A nanobody against the strands and loops of an acetyltransferase

The nanobody covers a patch of an acetyltransferase made of beta strands and neighboring loops. Isoleucine and leucine side chains give this surface a hydrophobic character, while serine, threonine and charged residues offer polar partners.

Target sequence: MTGQITLEETASGGTYTYRDGDHPAAEMTFSKTGEKLIIIDHTEVPQVFRGQGVGVKLVERAVEDVRAAGKKIIPLCPFANAQFKRHPEWHDVLSGRLREK

Starting nanobody: QVQLQESGGGLVQPGGSLRLSCAASGYTFSNVFDNWVRQAPGEGREWVSGIFDSTGVPYYADSVKGRFTIARDNVKNTLYLLMDSLKSDDTAVYYCARLDLDRGGRIAKFYWGQGTQVTVSS

In silico complex, binder last:
Amino acid sequence: MTGQITLEETASGGTYTYRDGDHPAAEMTFSKTGEKLIIIDHTEVPQVFRGQGVGVKLVERAVEDVRAAGKKIIPLCPFANAQFKRHPEWHDVLSGRLREK
Amino acid sequence: QVQLQESGGGLVQPGGSLRLSCAASGYTFSNVFDNWVRQAPGEGREWVSGIFDSTGVPYYADSVKGRFTIARDNVKNTLYLLMDSLKSDDTAVYYCARLDLDRGGRIAKFYWGQGTQVTVSS
């Protein structure tokens, strides 16, 4: 993975963005409903980045950030839900149950 | 625009129960995540519970798990919070909040009610 992940955050939510050259960016958005929880509500990874683990790295960065801040995650979007199922080591920041397909 | 109106708050003794309601009107969206969020005096907002409309899957904060139940009546377009075994630290203004996941912009549309006061006091 040769691109860079950045976070743009507001009072109501934020976006993790992966950029590599002139390609369309990959993005993962979240919403805030209180001081101790984020809701991952959308993930979009352009086809050009498929197979490079970009989506996983976006979720991983959010996990690292919320763990450091003492917060929790509801992985509401389908991609994030699937990644949490594959990554039991992230369940210390998981809020609620993961959904079946 | 979506309008959310809470009701059912009041004064109750520790160990008591209340049911909060949130009537939604004026919206045309599907695929929503409905939430209860509370704010005690002098504190930040604390997320309490949420329910994903398309699956009916409920979510709870650790502080209320086992005591509170979130439910949604799709016919009446009403969200409920059934609160049992209430404690003094549940005292707060309770807000209904709707996260609309139908994509109009990058950040999903987030709608808030006006709040209903719950006071748990002996």

The structures are models, and every effect on binding is predicted from them rather than measured. Numbering is sequential along each chain. Each mutant is made from, and compared with, the best design so far, called the template.

At the start, the binder's three variable loops (CDR1 to CDR3) all meet the target. So does its framework: Trp47 rests on target Thr33, Leu37 and Ile74, and Arg45 forms a backbone-to-backbone hydrogen bond with target Glu35.

The first mutant changes leucine 99 to threonine in CDR3, where the leucine lies against target Ser31 and Ile39. Computed binding goes down sharply, and no reliable pose emerges. A shorter, more polar side chain probably covers this part of the strands poorly.

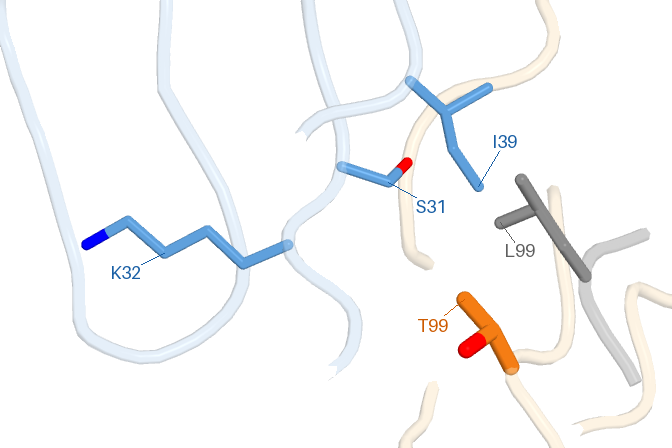
Leucine 99 to threonine near target Ser31, Lys32 and Ile39, with the old side chain gray, the new one orange and the target blue. Dashes in these pictures mark polar contacts in a single prediction; a bond that most other predictions lack is treated as absent in the text.

In CDR2, valine 57 to methionine replaces a residue that touches target Arg99. The edit is predicted to be beneficial and enters the template. Met57 reaches target Arg97 as well as Arg99, likely because a long, flexible side chain can lie along the hydrocarbon portions of both arginines.

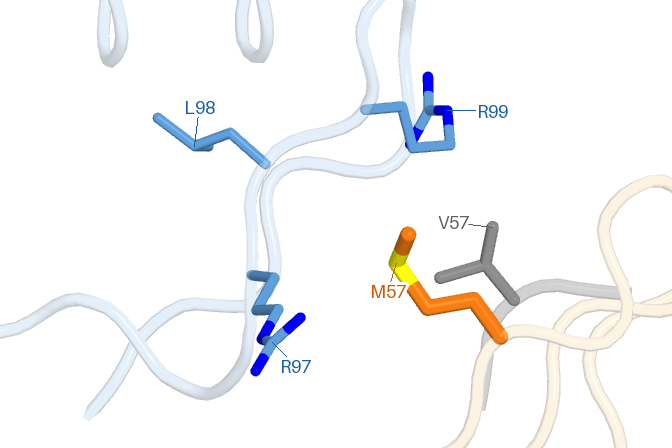
Valine 57 to methionine beside target Arg97, Leu98 and Arg99.

The next mutant combines phenylalanine 33 to lysine, phenylalanine 52 to tryptophan, methionine 57 to glutamine and arginine 106 to lysine. Phe33, in CDR1, covers target Ile39, Ile74 and Leu76, and Phe52, in CDR2, meets target Leu76 and Arg99. Met57 lies on the two arginines, while Arg106, in CDR3, grazes target Glu27 and Thr29. The combination is predicted to be strongly deleterious and leaves the pose uncertain. A charge on the hydrophobic patch is a plausible cause, though no edit is isolated.

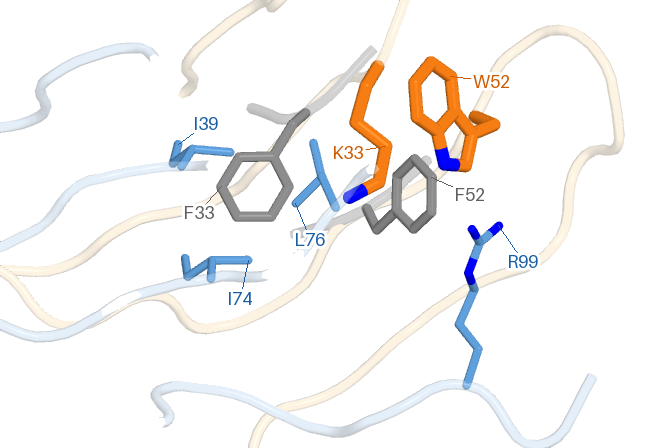
Phenylalanine 33 to lysine and phenylalanine 52 to tryptophan, with target Ile39, Ile74, Leu76 and Arg99.

Leucine 101 to phenylalanine enlarges a CDR3 residue that rests on target Leu76. Computed binding goes down. The ring keeps that contact and adds target Asp41, so the contacts alone do not explain the loss.

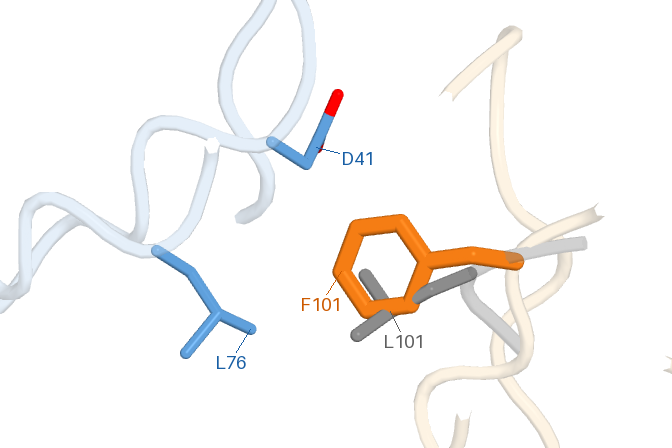
Leucine 101 to phenylalanine beside target Asp41 and Leu76.

Asparagine 35 to aspartate comes together with tyrosine 59 to arginine. Asn35, in CDR1, just reaches target Ile39, while Tyr59, in CDR2, lies against target Ile74 and Gly96. A steep fall in computed binding follows, with no dependable pose. Both edits put charge near an isoleucine, and either could be responsible.

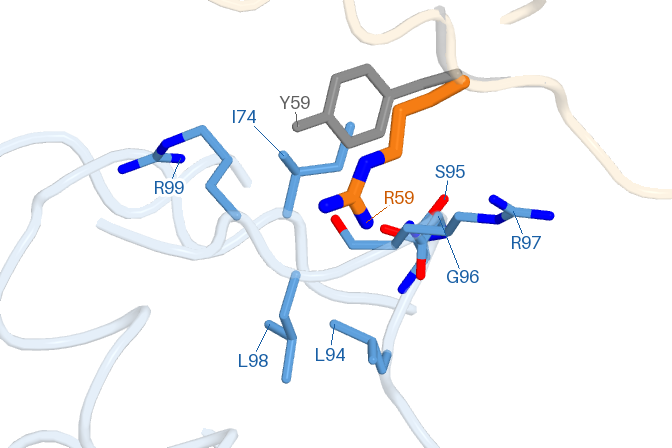
Tyrosine 59 to arginine, laid onto the earlier design's pose, near target Ile74, Gly96 and Arg99.

Another pair is phenylalanine 52 to tyrosine and phenylalanine 110 to histidine. Phe52 contacts target Leu76 and Arg99, and Phe110, in CDR3, contacts target Ser31 and Thr33. Computed binding goes up substantially, and both edits are carried forward. Tyr52 keeps the same partners, while His110 touches target Ser12 and Ser31 and hydrogen-bonds to the backbone of target Lys32. Binder Asn35 gains target Thr33, while Leu101 loses target Leu76 and Ala108 eases off target Asp41. A polar ring may suit the serine-lined site better, but the two edits share the credit.

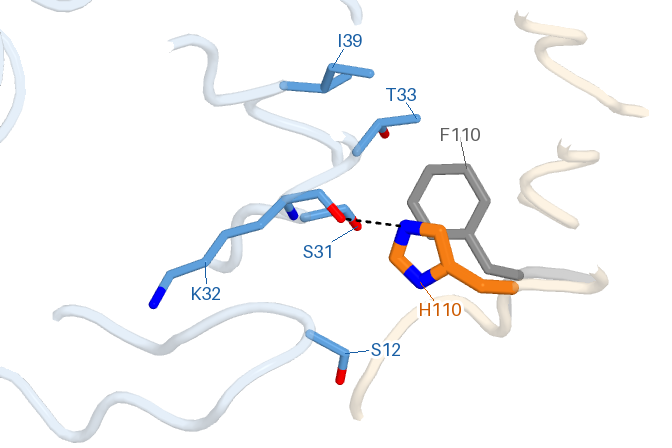
Phenylalanine 110 to histidine among target Ser12, Ser31, Lys32 and Thr33.

Leucine 99 to isoleucine shifts the branch point of the side chain on target Ser31 and Ile39. The prediction is neutral, so the template stands. Ile99 trades target Ile39 for Thr33, and binder His110 moves its hydrogen bond from target Lys32 to Ser31. Set beside the threonine result, this suggests that hydrophobic bulk matters more here than exact shape.

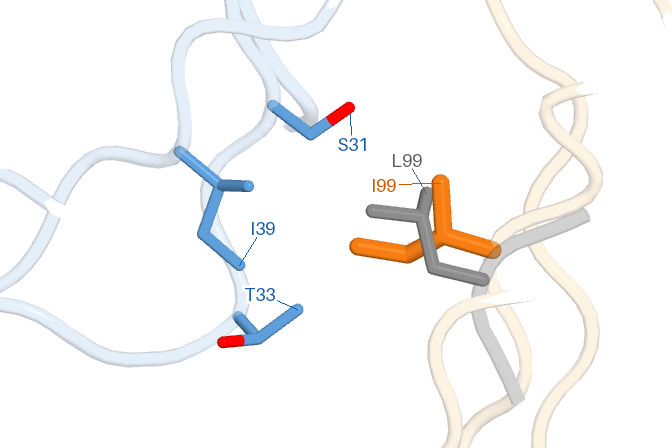
Leucine 99 to isoleucine with target Ser31, Thr33 and Ile39.

Alanine 108 to leucine adds bulk where CDR3 lightly brushes target Ser31 and Asp41. The edit is predicted to be deleterious. Leu108 finds no lasting partner, and binder His110 loses target Ser31 and its bond to Lys32, so the larger residue may disturb the loop.

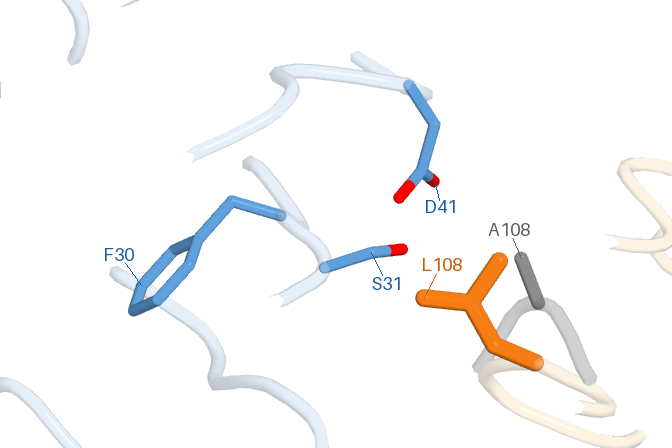
Alanine 108 to leucine near target Phe30, Ser31 and Asp41.

Leucine 101 to phenylalanine recurs, now in a template whose leucine touches target Asp41. Computed binding is essentially unchanged, and the edit is not kept. The ring adds target Leu76, and binder Gly104 and Arg106 engage target His42, but other contacts go, including the bond to target Lys32. The effect of this edit evidently depends on its surroundings.

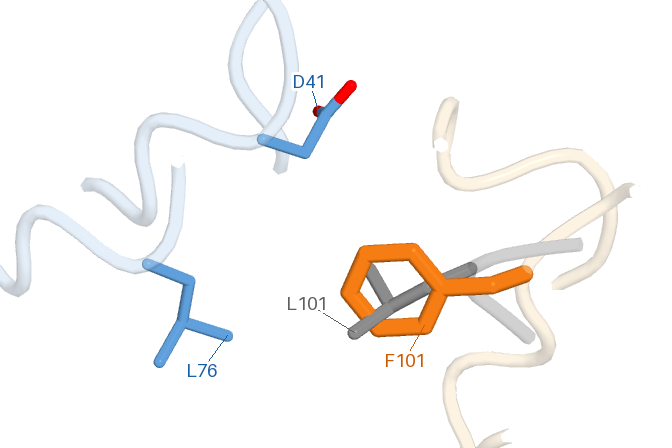
Leucine 101 to phenylalanine with target Asp41 and Leu76.

Alanine 108 to phenylalanine puts a ring in place of the methyl group that skims target Ser31 and Asp41. Computed binding drops. Like leucine, the ring makes no persistent target contact, which suggests that the loop is best served by a small residue here.

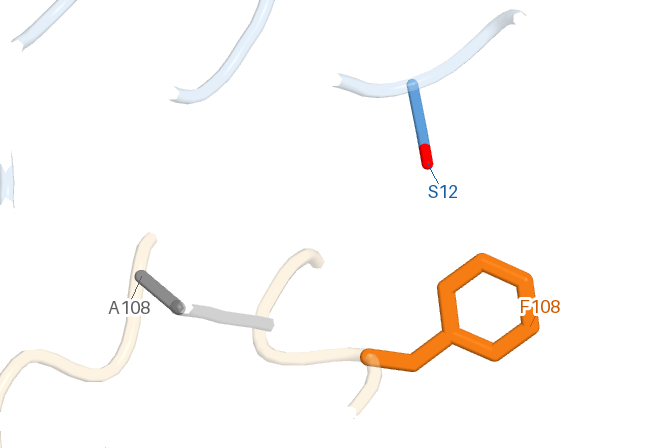
Alanine 108 to phenylalanine near target Ser12, with the old binder laid onto the new pose.

Tyrosine 59 to glutamine alters the residue lying on target Ile74. The predicted effect is strongly deleterious. Gln59 touches target Gly96 and hydrogen-bonds to the backbone of Arg97, but leaves Ile74, and the bond from His110 to target Lys32 also goes. The new hydrogen bond apparently cannot replace a ring's cover of a hydrophobic side chain.

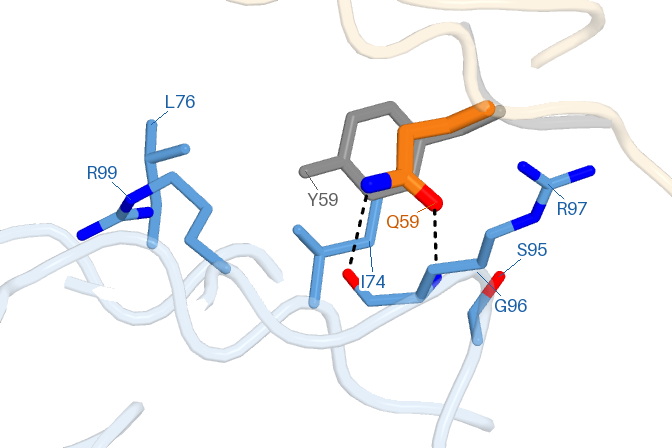
Tyrosine 59 to glutamine with target Ile74, Gly96 and Arg97.

Within CDR3, arginine 103 to proline is paired with isoleucine 107 to histidine. Arg103 forms a salt bridge with target Asp41, hydrogen-bonds to Thr29 and touches His42, while Ile107 grazes target Thr15. Computed binding holds level, and the template stays. Neither new residue has a steady partner, but Leu101 gains target Leu76 and Arg106 gains target Glu27. These gains may compensate, or the arginine's polar contacts may be worth little in competition with water.

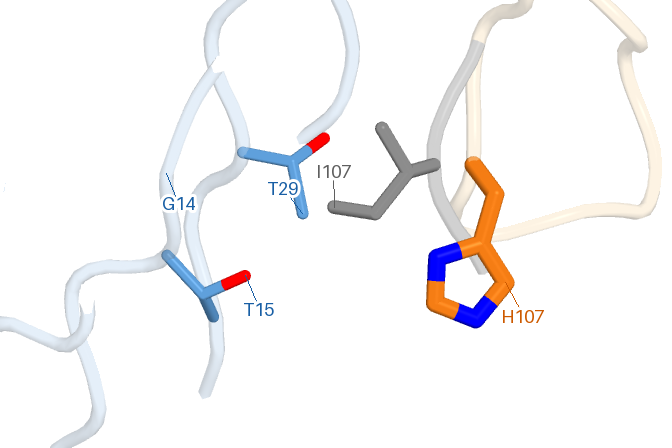
Isoleucine 107 to histidine near target Gly14, Thr15 and Thr29.

Threonine 55 to glutamate accompanies leucine 101 to methionine. Thr55, in CDR2, scarcely reaches target Arg99, and Leu101 touches target Asp41. The pair is predicted to be neutral and is not retained. Met101 adds target Leu76, whereas Glu55 makes no stable contact despite the nearby arginine. Opposite charges in the same neighborhood need not pair.

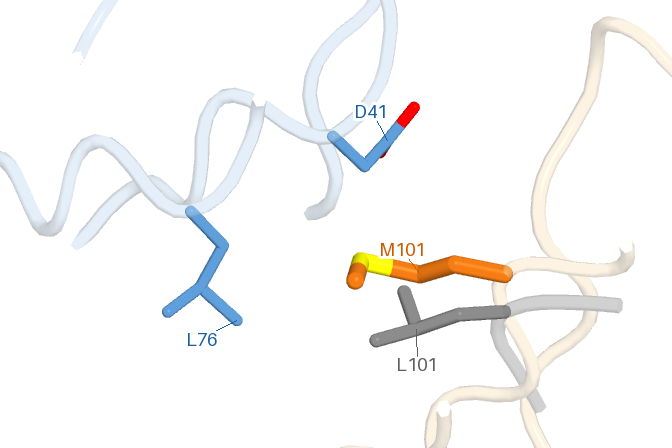
Leucine 101 to methionine beside target Asp41 and Leu76.

Phenylalanine 33 to tyrosine and methionine 57 to glutamate change, respectively, the ring on target Ile39, Ile74 and Leu76 and the chain on target Arg99. Computed binding goes far down. Tyr33 keeps the same partners, Glu57 only brushes target Arg97, and the bond to target Lys32 is lost. The cost could come from burying a hydroxyl, losing the methionine's packing, or both.

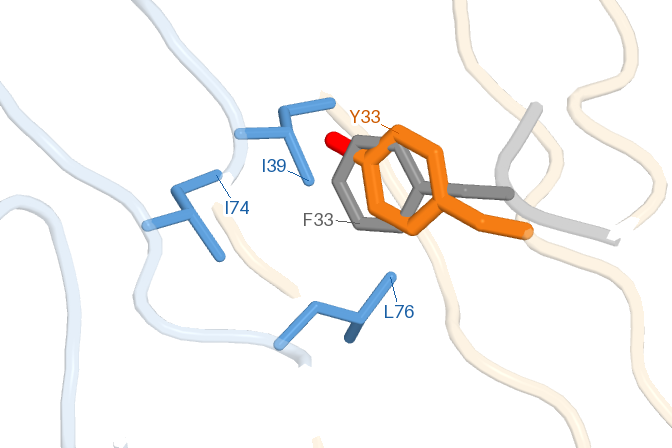
Phenylalanine 33 to tyrosine against target Ile39, Ile74 and Leu76.

Another mutant joins serine 54 to valine, leucine 99 to isoleucine, leucine 101 to phenylalanine and arginine 106 to lysine. Ser54, in CDR2, has no regular partner; Leu99 touches target Ser31 and Ile39, Leu101 touches target Asp41, and Arg106 grazes target Thr29. Computed binding goes up, making this the template. Ile99 sits on target Ser31 and Thr33, Phe101 spans target Asp41 and Leu76, and Val54 and Lys106 make no lasting contact. Thr55 gains target Arg99, Tyr59 gains target Leu76, and His110 leaves target Ser31 and Lys32 to hydrogen-bond to the backbone of Ser12. The edits at 99 and 101 are each neutral alone on the preceding template, so the gain may reflect their cooperation or an indirect effect of the other two.

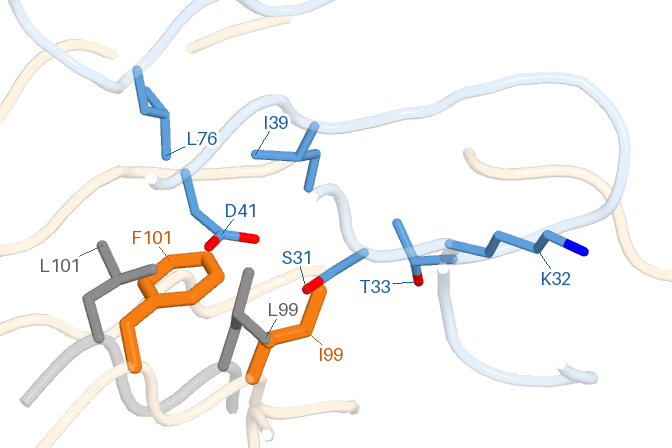
Leucine 99 to isoleucine and leucine 101 to phenylalanine, with target Ser31, Thr33, Asp41 and Leu76.

Tyrosine 52 to arginine and tyrosine 59 to valine replace two CDR2 rings. Both touch target Leu76, and Tyr59 also covers target Ile74 and Gly96. The mutant is predicted to be highly deleterious and cannot be placed with confidence. Lost aromatic packing is a likely reason, perhaps compounded by repulsion from the target's arginines.

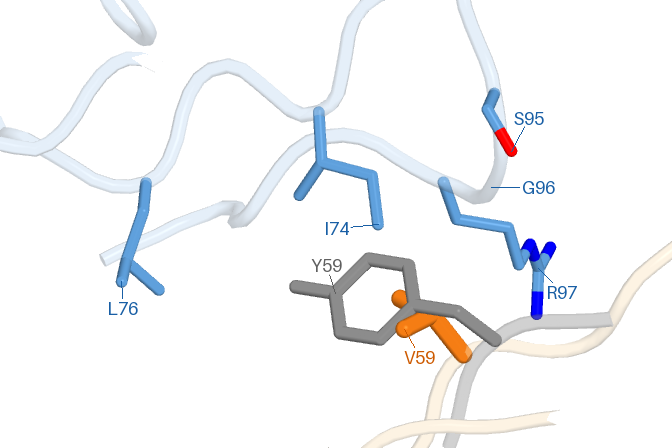
Tyrosine 59 to valine near target Ile74, Leu76 and Gly96.

Phenylalanine 33 to glutamate is combined with tyrosine 52 to leucine, threonine 55 to tyrosine and histidine 110 to tyrosine. On the target, Phe33 contacts Ile39 and Ile74, Tyr52 contacts Leu76, Thr55 contacts Arg99, and His110 bonds to Ser12. Computed binding falls steeply, without a trustworthy pose. A carboxylate against two isoleucines is probably costly, although the other edits may contribute.

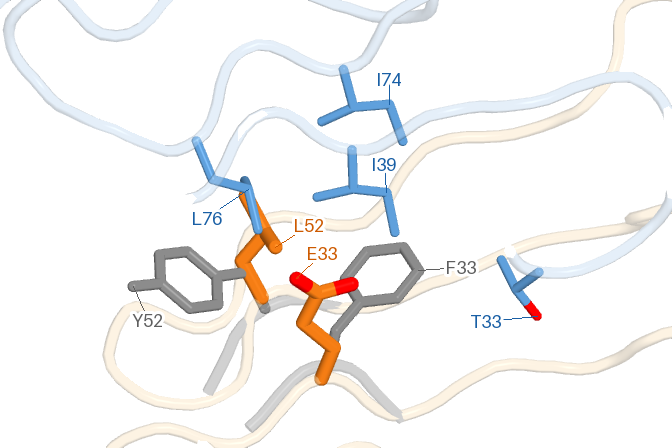
Phenylalanine 33 to glutamate and tyrosine 52 to leucine, laid onto the earlier design's pose, with target Thr33, Ile39, Ile74 and Leu76.

A further mutant carries phenylalanine 33 to aspartate, asparagine 35 to aspartate, tyrosine 59 to phenylalanine and phenylalanine 101 to tryptophan. The three original rings together cover target Ile39, Asp41, Ile74, Leu76 and Gly96, and Asn35 hydrogen-bonds to target Thr33. The prediction is severely deleterious, and the pose is unresolved. Two acids facing a largely nonpolar surface could account for this, but the edits cannot be separated.

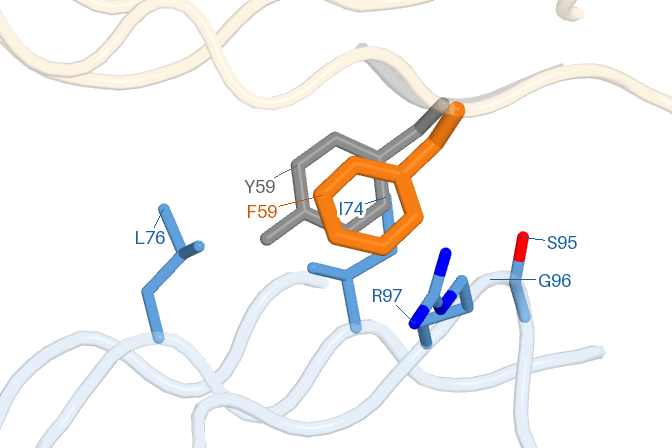
Tyrosine 59 to phenylalanine, laid onto the earlier design's pose, near target Ile74, Leu76 and Gly96.

Methionine 57 to glutamine is paired with isoleucine 99 to asparagine. Met57 lies along target Arg97 and Arg99, and Ile99 on target Ser31 and Thr33. Computed binding goes down. Gln57 hydrogen-bonds to the backbone of target Arg97 and Asn99 to target Thr33, but these bonds seem not to repay the lost packing.

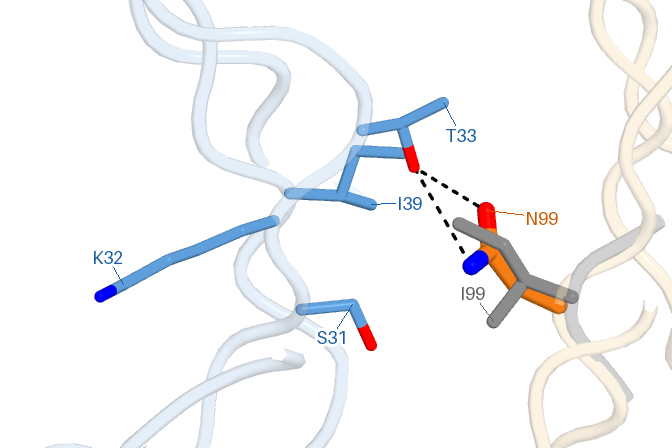
Isoleucine 99 to asparagine with target Ser31, Lys32, Thr33 and Ile39.

The best design overall carries Tyr52, Val54, Met57, Ile99, Phe101, Lys106 and His110. Its computed binding is far above that of the starting nanobody, and its interface is modelled with confidence.

Final sequence: QVQLQESGGGLVQPGGSLRLSCAASGYTFSNVFDNWVRQAPGEGREWVSGIYDVTGMPYYADSVKGRFTIARDNVKNTLYLLMDSLKSDDTAVYYCARIDFDRGGKIAKHYWGQGTQVTVSS

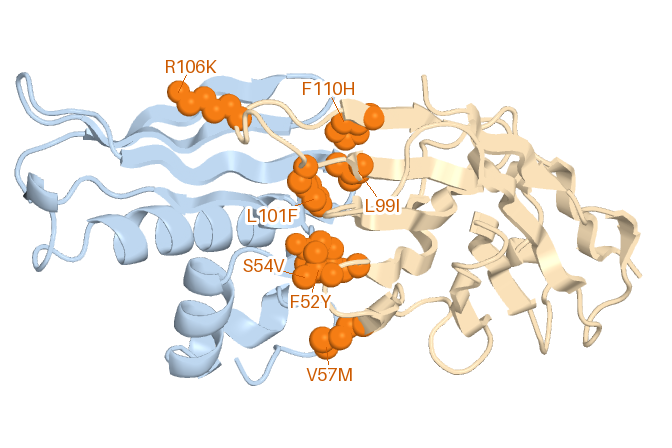
The final complex, with the target pale blue, the binder pale orange and the side chains that differ from the start as orange spheres.

Against this target, the predictions favor aromatic cover of Ile39, Ile74 and Leu76, supplied by binder Phe33, Tyr52 and Tyr59 alongside the unedited Trp47. The evidence is most direct for Tyr59. They also favor methionine at binder position 57 along the target's arginines, and leucine or isoleucine at 99 over the strands. Histidine at 110, introduced together with Tyr52, appears to suit the polar site around target Ser12, while the value of phenylalanine at 101 depends on context.

The predictions disfavor bulky residues at binder position 108 and small polar ones at 99. Mutants with charge at 33, 35, 52, 57 or 59 all fare poorly, though each carries other edits too. At 57, 59 and 99, the models prefer keeping nonpolar packing to exchanging it for a hydrogen bond.